User: The target is human ubiquitin carboxyl-terminal hydrolase 19 (USP19), and the binder is an antibody Fv, numbered sequentially along each chain.

Target: LAFVKNDSYEKGPDSVVVHVYVKEICRDTSRVLFREQDFTLIFQTRDGNFLRLHPGCGPHTTFRWQVKLRNLIEPEQCTFCFTASRIDICLRKRQSQRWGGLE

Starting design: VH: QVQLVQSGAEVKKPGASVKVSCKASGYTFTDYYIHWVRQAPGQGLEWMGRINPSGGSTKYAPRLQDRVTMTRDTSTSTVYMELSSLRSEDTAVYYCARDEIVGATEVYYFDYWGQGTTVTVSS VL: DVVMTQSPLSLPVTLGQPASISCKSSQSLVYSDGNTYLNWFQQRPGQSPRRLIYRVSHRDSGVPDRFSGSGSGTDFTLKISRVEAEDVGVYYCMQGTHWPYTFGQGTRLEIK

Folding the sequences together gives this model.
């Protein structure tokens, strides 16, 4: 399990956006697994600042970050994107209601 | 450990239907797609479609979409594939296979496979 | 549909010698995310298929390092550096980029 700097916010009635602040993601080996009430970010990175926080790890290390969600999502409608500066995850809520928090 | 156990061999006449089952164990049934892939004698593999056991949503190969139906029973962790209007060319081994759900992007890896079910269509 | 063409279809190999299997696609397998979803499966006699390699070159867990994959765009290769008796079987490439997803016709590897 990895410790990742992150934040989240609700985007309208139907979505939650999660930002994960890790740079230089290896797109070939990185992805997000979505389930009905959680997600798991699986990634490799060359981000030197991130790697210094994880002694013994390097660009070949596979990191995992799993989040149990406060409410249900629609896994087939969720998305993720790797940008130069962070990972963006968009969760599609099953029911249009405010969560008041990610977990 | 992850297992996909399929129903037994079937012999059918042309024009009939066949329903093959695939029982999952060793993981959370509703977390993964189940695909169906068939293999005719002496030929390669053909993807038939997949089902999301969570909500039952399906996606079928265009060549088969008028004849194939996939359903599931979450209480028994079982997926079913029914193929109707059988022809001799449908003689094949039918496999179920599991895959991760990575959101709206559908890219497939087939990490675990069932043992296969032989379906023979003959007059 | 994307046609996946393998060669050779039959590959007799002496134990300890290398083997190479070609897979060509009728369209580029580069997806919009920049990744190439070309996978390789092994089917041993009497068994169901097993994933060997995903996304061109990434060995699945438990796959020996004598297996390697390479290629880009439309041309891909599976190599076995030293064939062992347990490698007997049929090898399939499969593309996961374009719906509907399709397999090559298979290459039968045999020990001569």
């Amino acid at each position: 399990l990895a410790f990742v700097k992150n934040d989240s916010y609700e985007k309208g009635p139907d979505s939650v956006v999660v930002h994960v602040y890790v740079k230089e993601i290896c797109r070939d080996t990185s992805r997000v697994l979505f389930r009905e009430q959680d997600f798991t970010l699986i990634f490799q990175t060359r981000d030197g600042n991130f790697l210094r926080l994880h002694p013994g790890c390097g660009p070949h290390t596979t990191f995992r970050w799993q989040v149990k969600l406060r409410n249900l999502i629609e896994p087939e409608q969720c998305t993720f994107c790797f940008t130069a500066s962070r990972i963006d995850i968009c969760l599609r809520k099953r029911q249009s209601q405010r969560w008041g928090g990610l977990e | 450990q992850v297992q996909l156990v399929q129903s037994g061999a079937e012999v059918k006449k042309p024009g009939a239907s066949v329903k093959v089952s695939c029982k999952a164990s060793g993981y959370t049934f509703t977390d993964y797609y189940i695909h169906w892939v068939r293999q005719a004698p002496g030929q390669g593999l053909e993807w038939m479609g997949r089902i999301n056991p969570s909500g039952g949503s399906t996606k079928y190969a265009p060549r088969l979409q008028d004849r194939v139906t996939m359903t599931r029973d979450t209480s028994t962790s079982t997926v079913y594939m029914e193929l109707s209007s059988l022809r001799s060319e449908d003689t094949a081994v039918y496999y179920c296979a599991r895959d991760e759900i990575v959101g709206a992007t559908e890219v497939y890896y087939f990490d675990y496979w069932g043992q296969g079910t032989t379906v023979t269509v003959s007059s | 549909d994307v046609v996946m063409t393998q060669s050779p279809l039959s590959l007799p190999v002496t134990l300890g010698q290398p083997a190479s299997i070609s897979c060509k696609s009728s369209q580029s397998l580069v997806y919009s995310d920049g990744n190439t979803y070309l996978n390789w499966f092994q089917q041993r006699p009497g068994q169901s298929p097993r994933r060997l390699i995903y996304r061109v070159s990434h060995r699945d867990s438990g796959v020996p390092d004598r297996f390697s994959g390479s290629g880009s765009g439309t041309d891909f290769t599976l190599k076995i550096s030293r064939v062992e008796a347990e490698d007997v079987g049929v090898y399939y490439c499969m593309q996961g980029t374009h719906w509907p997803y399709t397999f090559g016709q298979g290459t039968r590897l045999e020990i001569k």

Where is the site?

Advisor: It covers two stretches of strand and loop on USP19, R27 to E36 and P75 to F80. All structures and binding outcomes here are computed predictions, not measurements.

User: What does heavy-chain S57Y with light-chain R55K+H58N do?

Advisor: Predicted binding is about unchanged, so the starting design stays. Heavy-chain Y57 loses serine's hydrogen bond to target E76, and heavy-chain D31 loses its salt bridge to target R35. Light-chain K55 avoids arginine's closeness to the positive target R31 and hydrogen-bonds to the backbone of R27 as well as D28, while light-chain N58 only grazes D28, where histidine packed. Gains and losses may cancel.

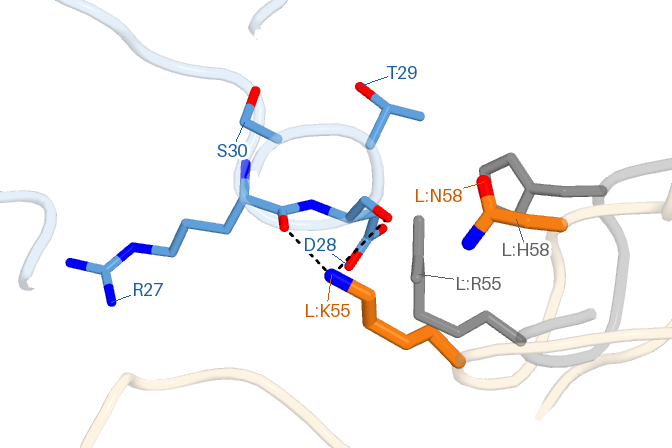
Light-chain R55K+H58N beside target R27 to S30, with old side chains gray, new ones orange and target residues blue. Here and below, any dashes link polar atoms that lie close in one sampled model; the text counts only contacts that most of the models share.

User: And heavy-chain I101L with light-chain R55K+H58N?

Advisor: This mutant is a poorer predicted binder. Heavy-chain I101 pairs its backbone with target F34 and rests against P75. Leucine's different branching may fit less well, but the model cannot place the mutant reliably.

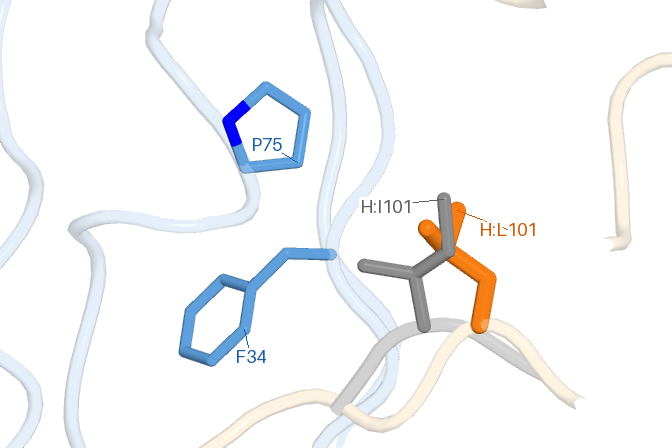
Heavy-chain I101L near target F34 and P75.

User: What about heavy-chain A104P with light-chain R55K+H58N?

Advisor: The modelled interface deteriorates sharply, leaving no dependable arrangement. Heavy-chain A104 makes backbone hydrogen bonds with target E76 and C78. Proline lacks an amide hydrogen and constrains the loop, which probably disrupts that pairing.

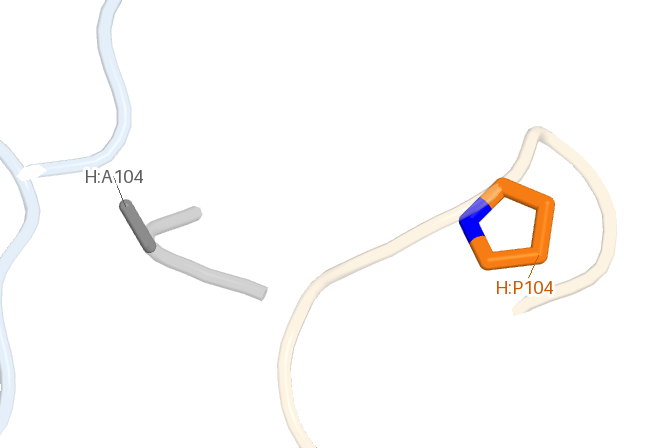
Heavy-chain A104P, with the old binder overlaid on the new pose.

User: Heavy-chain T105W with light-chain R55K+H58N?

Advisor: It is predicted to bind more weakly. Heavy-chain T105 has no consistent target contact and the mutant's placement is uncertain, so contacts don't explain this.

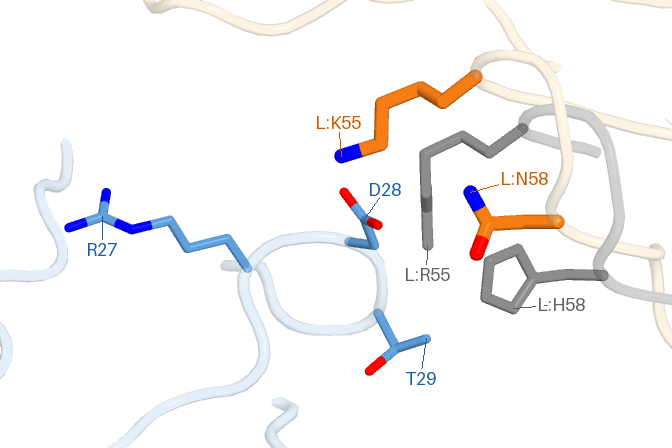
Light-chain R55K+H58N near target R27, D28 and T29.

User: How does light-chain R55K+H58N+H98Y+Y101P fare?

Advisor: The modelled interface improves slightly, making this the best design so far. Light-chain K55 again adds a hydrogen bond to the target R27 backbone, while light-chain N58 skims target D28 and T29. That pair gave no net gain in earlier combinations, so light-chain positions 98 and 101 may help indirectly, though neither steadily touches USP19 before or after.

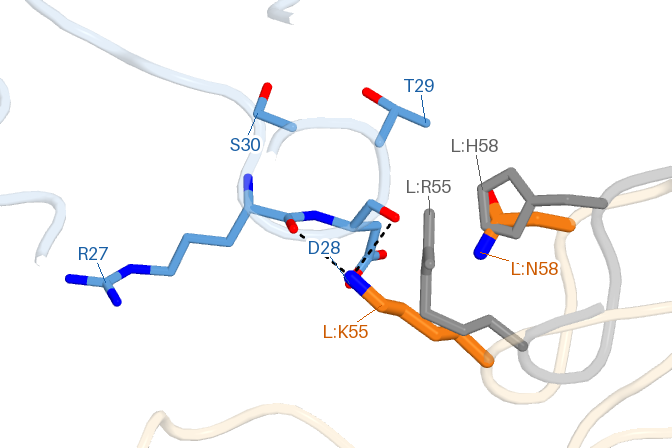
Light-chain R55K+H58N alongside target R27 to S30.

User: From there, what about light-chain N58Y+Y98H+P101Y?

Advisor: It is probably a poorer predicted binder and is not kept. Light-chain Y58 hydrogen-bonds to target D28 and lies against D28 and T29, but light-chain K55 loses its bond to target R27. The two reversions obscure the effect of N58Y itself.

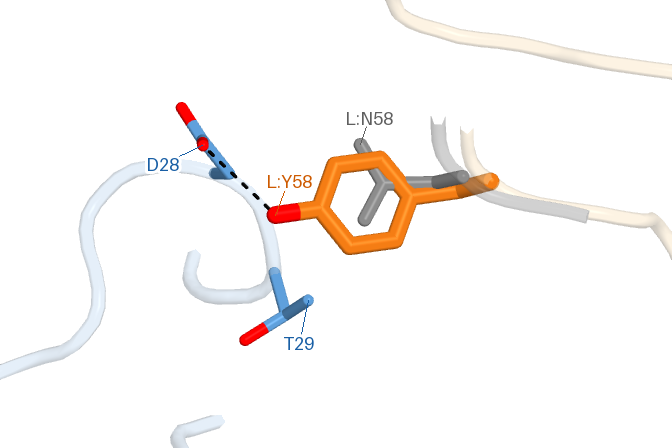
Light-chain N58Y beside target D28 and T29.

User: And heavy-chain V102L with light-chain P101Y?

Advisor: This is predicted to strengthen binding slightly and becomes the best design so far. Heavy-chain V102 only brushes target R31 to F34 and F80, whereas the longer leucine settles against R31. Heavy-chain Y33 loses its packing against target E76, and light-chain position 101 still makes no stable contact. Leucine's reach may help, though it is not tested alone.

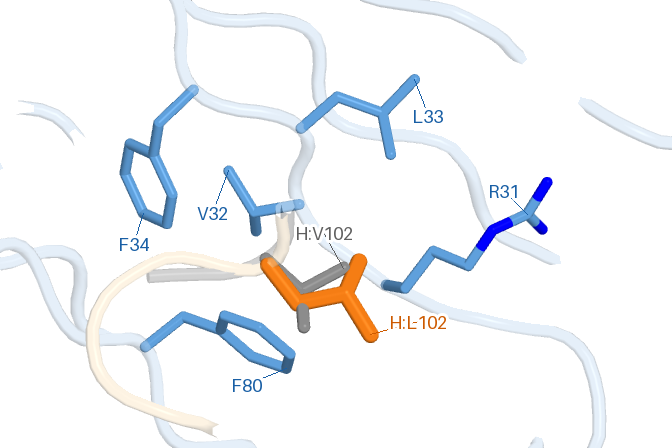
Heavy-chain V102L with target R31 to F34 and F80.

User: What happens with heavy-chain N52H+L102V and light-chain Y98H?

Advisor: By the model, this mutant is far less likely to bind, and its position is unresolved. Heavy-chain N52 hydrogen-bonds to and packs against target E76, where a bulkier ring may not fit. The two reversions could contribute too.

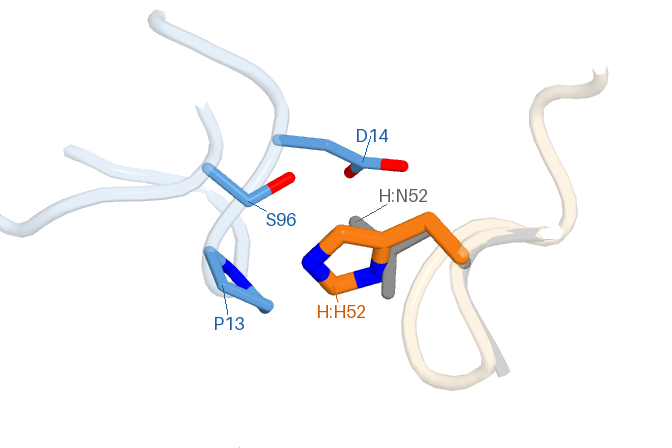
Heavy-chain N52H near target P13, D14 and S96, with the old binder overlaid on the new pose.

User: Heavy-chain L102V with light-chain D33E+Y98H?

Advisor: Predicted binding weakens greatly, and no trustworthy complex emerges. Light-chain D33 hydrogen-bonds through its backbone to target R27. Glutamate keeps the charge but is longer, so it may disturb the loop's shape, although the same reversions accompany it.

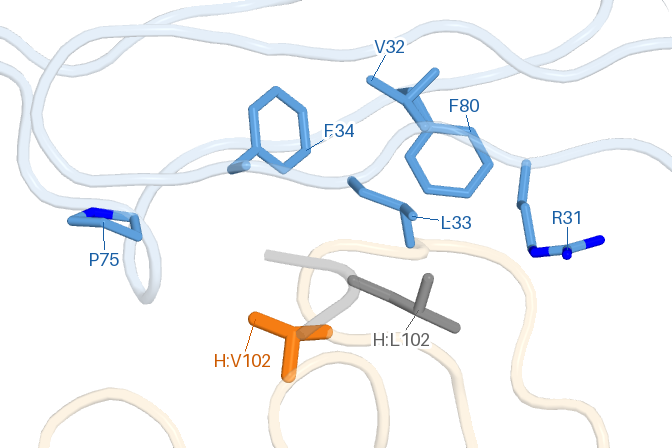
Heavy-chain L102V with target R31 to F34, P75 and F80.

User: How about heavy-chain L102V with light-chain N58R+Y98H?

Advisor: The modelled interface deteriorates. Light-chain R58 packs against target T29, which asparagine only grazed, and heavy-chain Y33 regains target E76. However, heavy-chain positions 100 and 102 both stop packing against target R31, which may outweigh those gains.

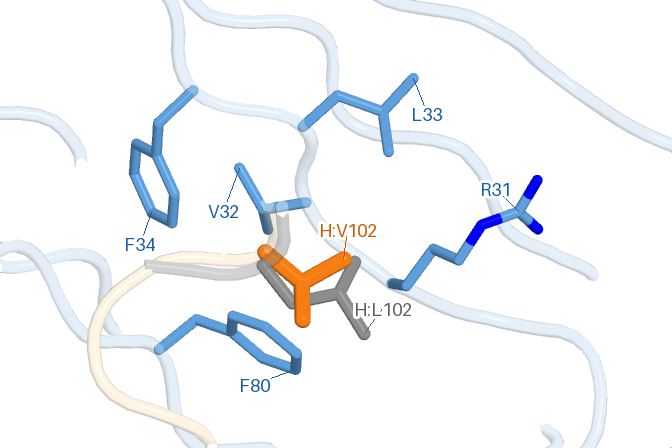
Heavy-chain L102V beside target R31 to F34 and F80.

User: What does heavy-chain S57R with light-chain W99Y do?

Advisor: The mutant is predicted to bind more tightly and is now the best design so far. Heavy-chain R57 replaces serine's hydrogen bond to target E76 with a salt bridge and packing, and heavy-chain Y33 also rests against E76 again. Neither residue at light-chain position 99 holds a target contact, so charge pairing is the likelier explanation, though it is not isolated.

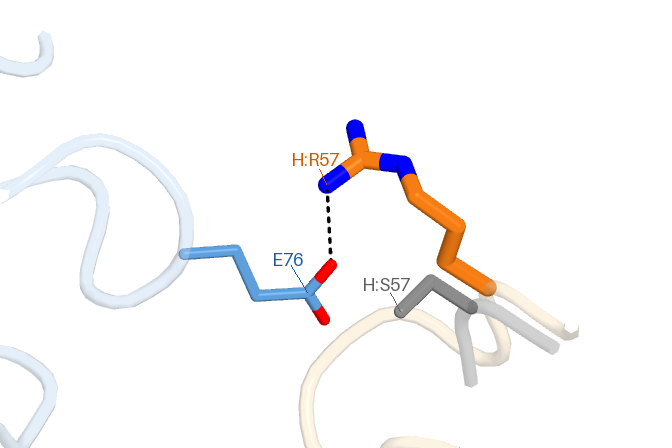
Heavy-chain S57R beside target E76.

User: And heavy-chain R57S with light-chain Y98H+Y99W?

Advisor: These substitutions are predicted to weaken binding slightly. The salt bridge to target E76 reverts to a hydrogen bond, while both light-chain positions remain without lasting contacts. That is consistent with E76 favoring a positive partner.

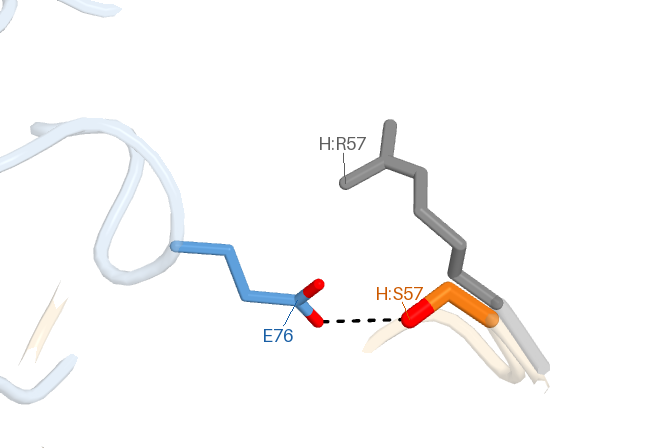
Heavy-chain R57S beside target E76.

User: What about light-chain D33Y alone?

Advisor: It is a far poorer predicted binder. The backbone hydrogen bond to target R27 disappears, and tyrosine finds no steady partner. Distant contacts shift too: heavy-chain N52 lets go of target E76, and heavy-chain R57 gains a salt bridge with target E74. Together with D33E, this suggests that the short aspartate helps its loop seat the antibody.

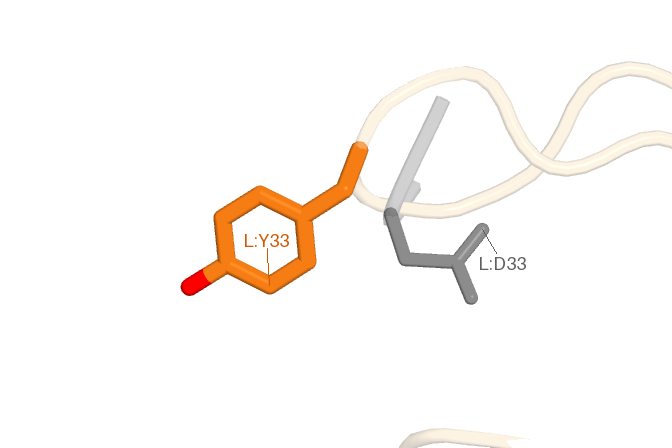
Light-chain D33Y, with the old binder overlaid on the new pose.

User: And heavy-chain E100I?

Advisor: Binding becomes much less likely, by the model, which finds no convincing placement. Heavy-chain E100 forms a salt bridge with target R31 and lies against L33. Isoleucine could offer packing but no charge, so losing the salt bridge is a plausible cause.

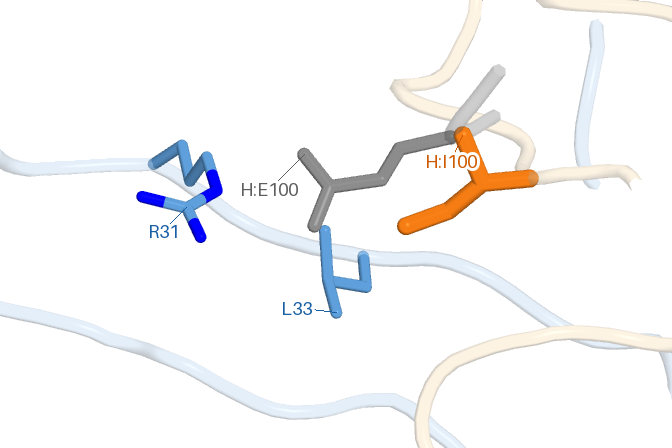
Heavy-chain E100I near target R31 and L33.

User: Which design is best overall?

Advisor: The one carrying heavy-chain S57R+V102L and light-chain R55K+H58N+H98Y+W99Y. It is a far better predicted binder than the start, with moderate confidence in its modelled interface.

Final design: VH: QVQLVQSGAEVKKPGASVKVSCKASGYTFTDYYIHWVRQAPGQGLEWMGRINPSGGRTKYAPRLQDRVTMTRDTSTSTVYMELSSLRSEDTAVYYCARDEILGATEVYYFDYWGQGTTVTVSS VL: DVVMTQSPLSLPVTLGQPASISCKSSQSLVYSDGNTYLNWFQQRPGQSPRRLIYKVSNRDSGVPDRFSGSGSGTDFTLKISRVEAEDVGVYYCMQGTYYPYTFGQGTRLEIK

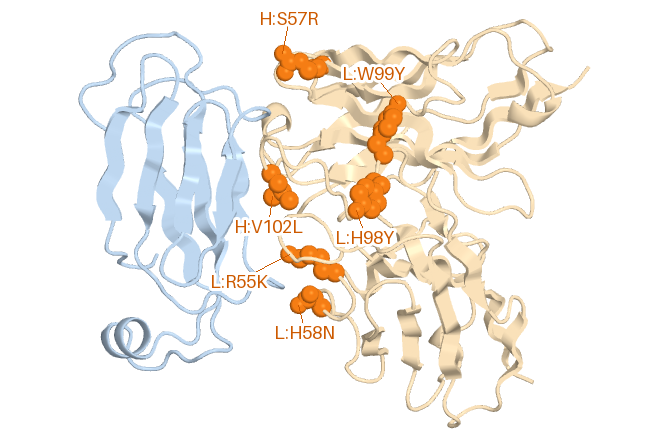
The final complex, with the target pale blue, the binder pale orange and side chains differing from the start as orange spheres.

User: What does this target want from a binder?

Advisor: The predictions favor surrounding target E76 with heavy-chain arginines at 50 and 57, a compact hydrogen-bonding N52 and an aromatic Y33. Acidic heavy-chain D31 and E100 complement target R35 and R31. Heavy-chain I101 and A104 supply backbone pairing, with leucine at 102 reaching target R31. Light-chain D33, N35 and K55 hold the target's R27 and D28 loop through hydrogen bonds.

They disfavor a hydrophobic replacement for heavy-chain E100 or a larger residue at light-chain 33. On evidence from combined substitutions only, they also argue against heavy-chain N52H, I101L, A104P and T105W, and tentatively against tyrosine or arginine at light-chain 58.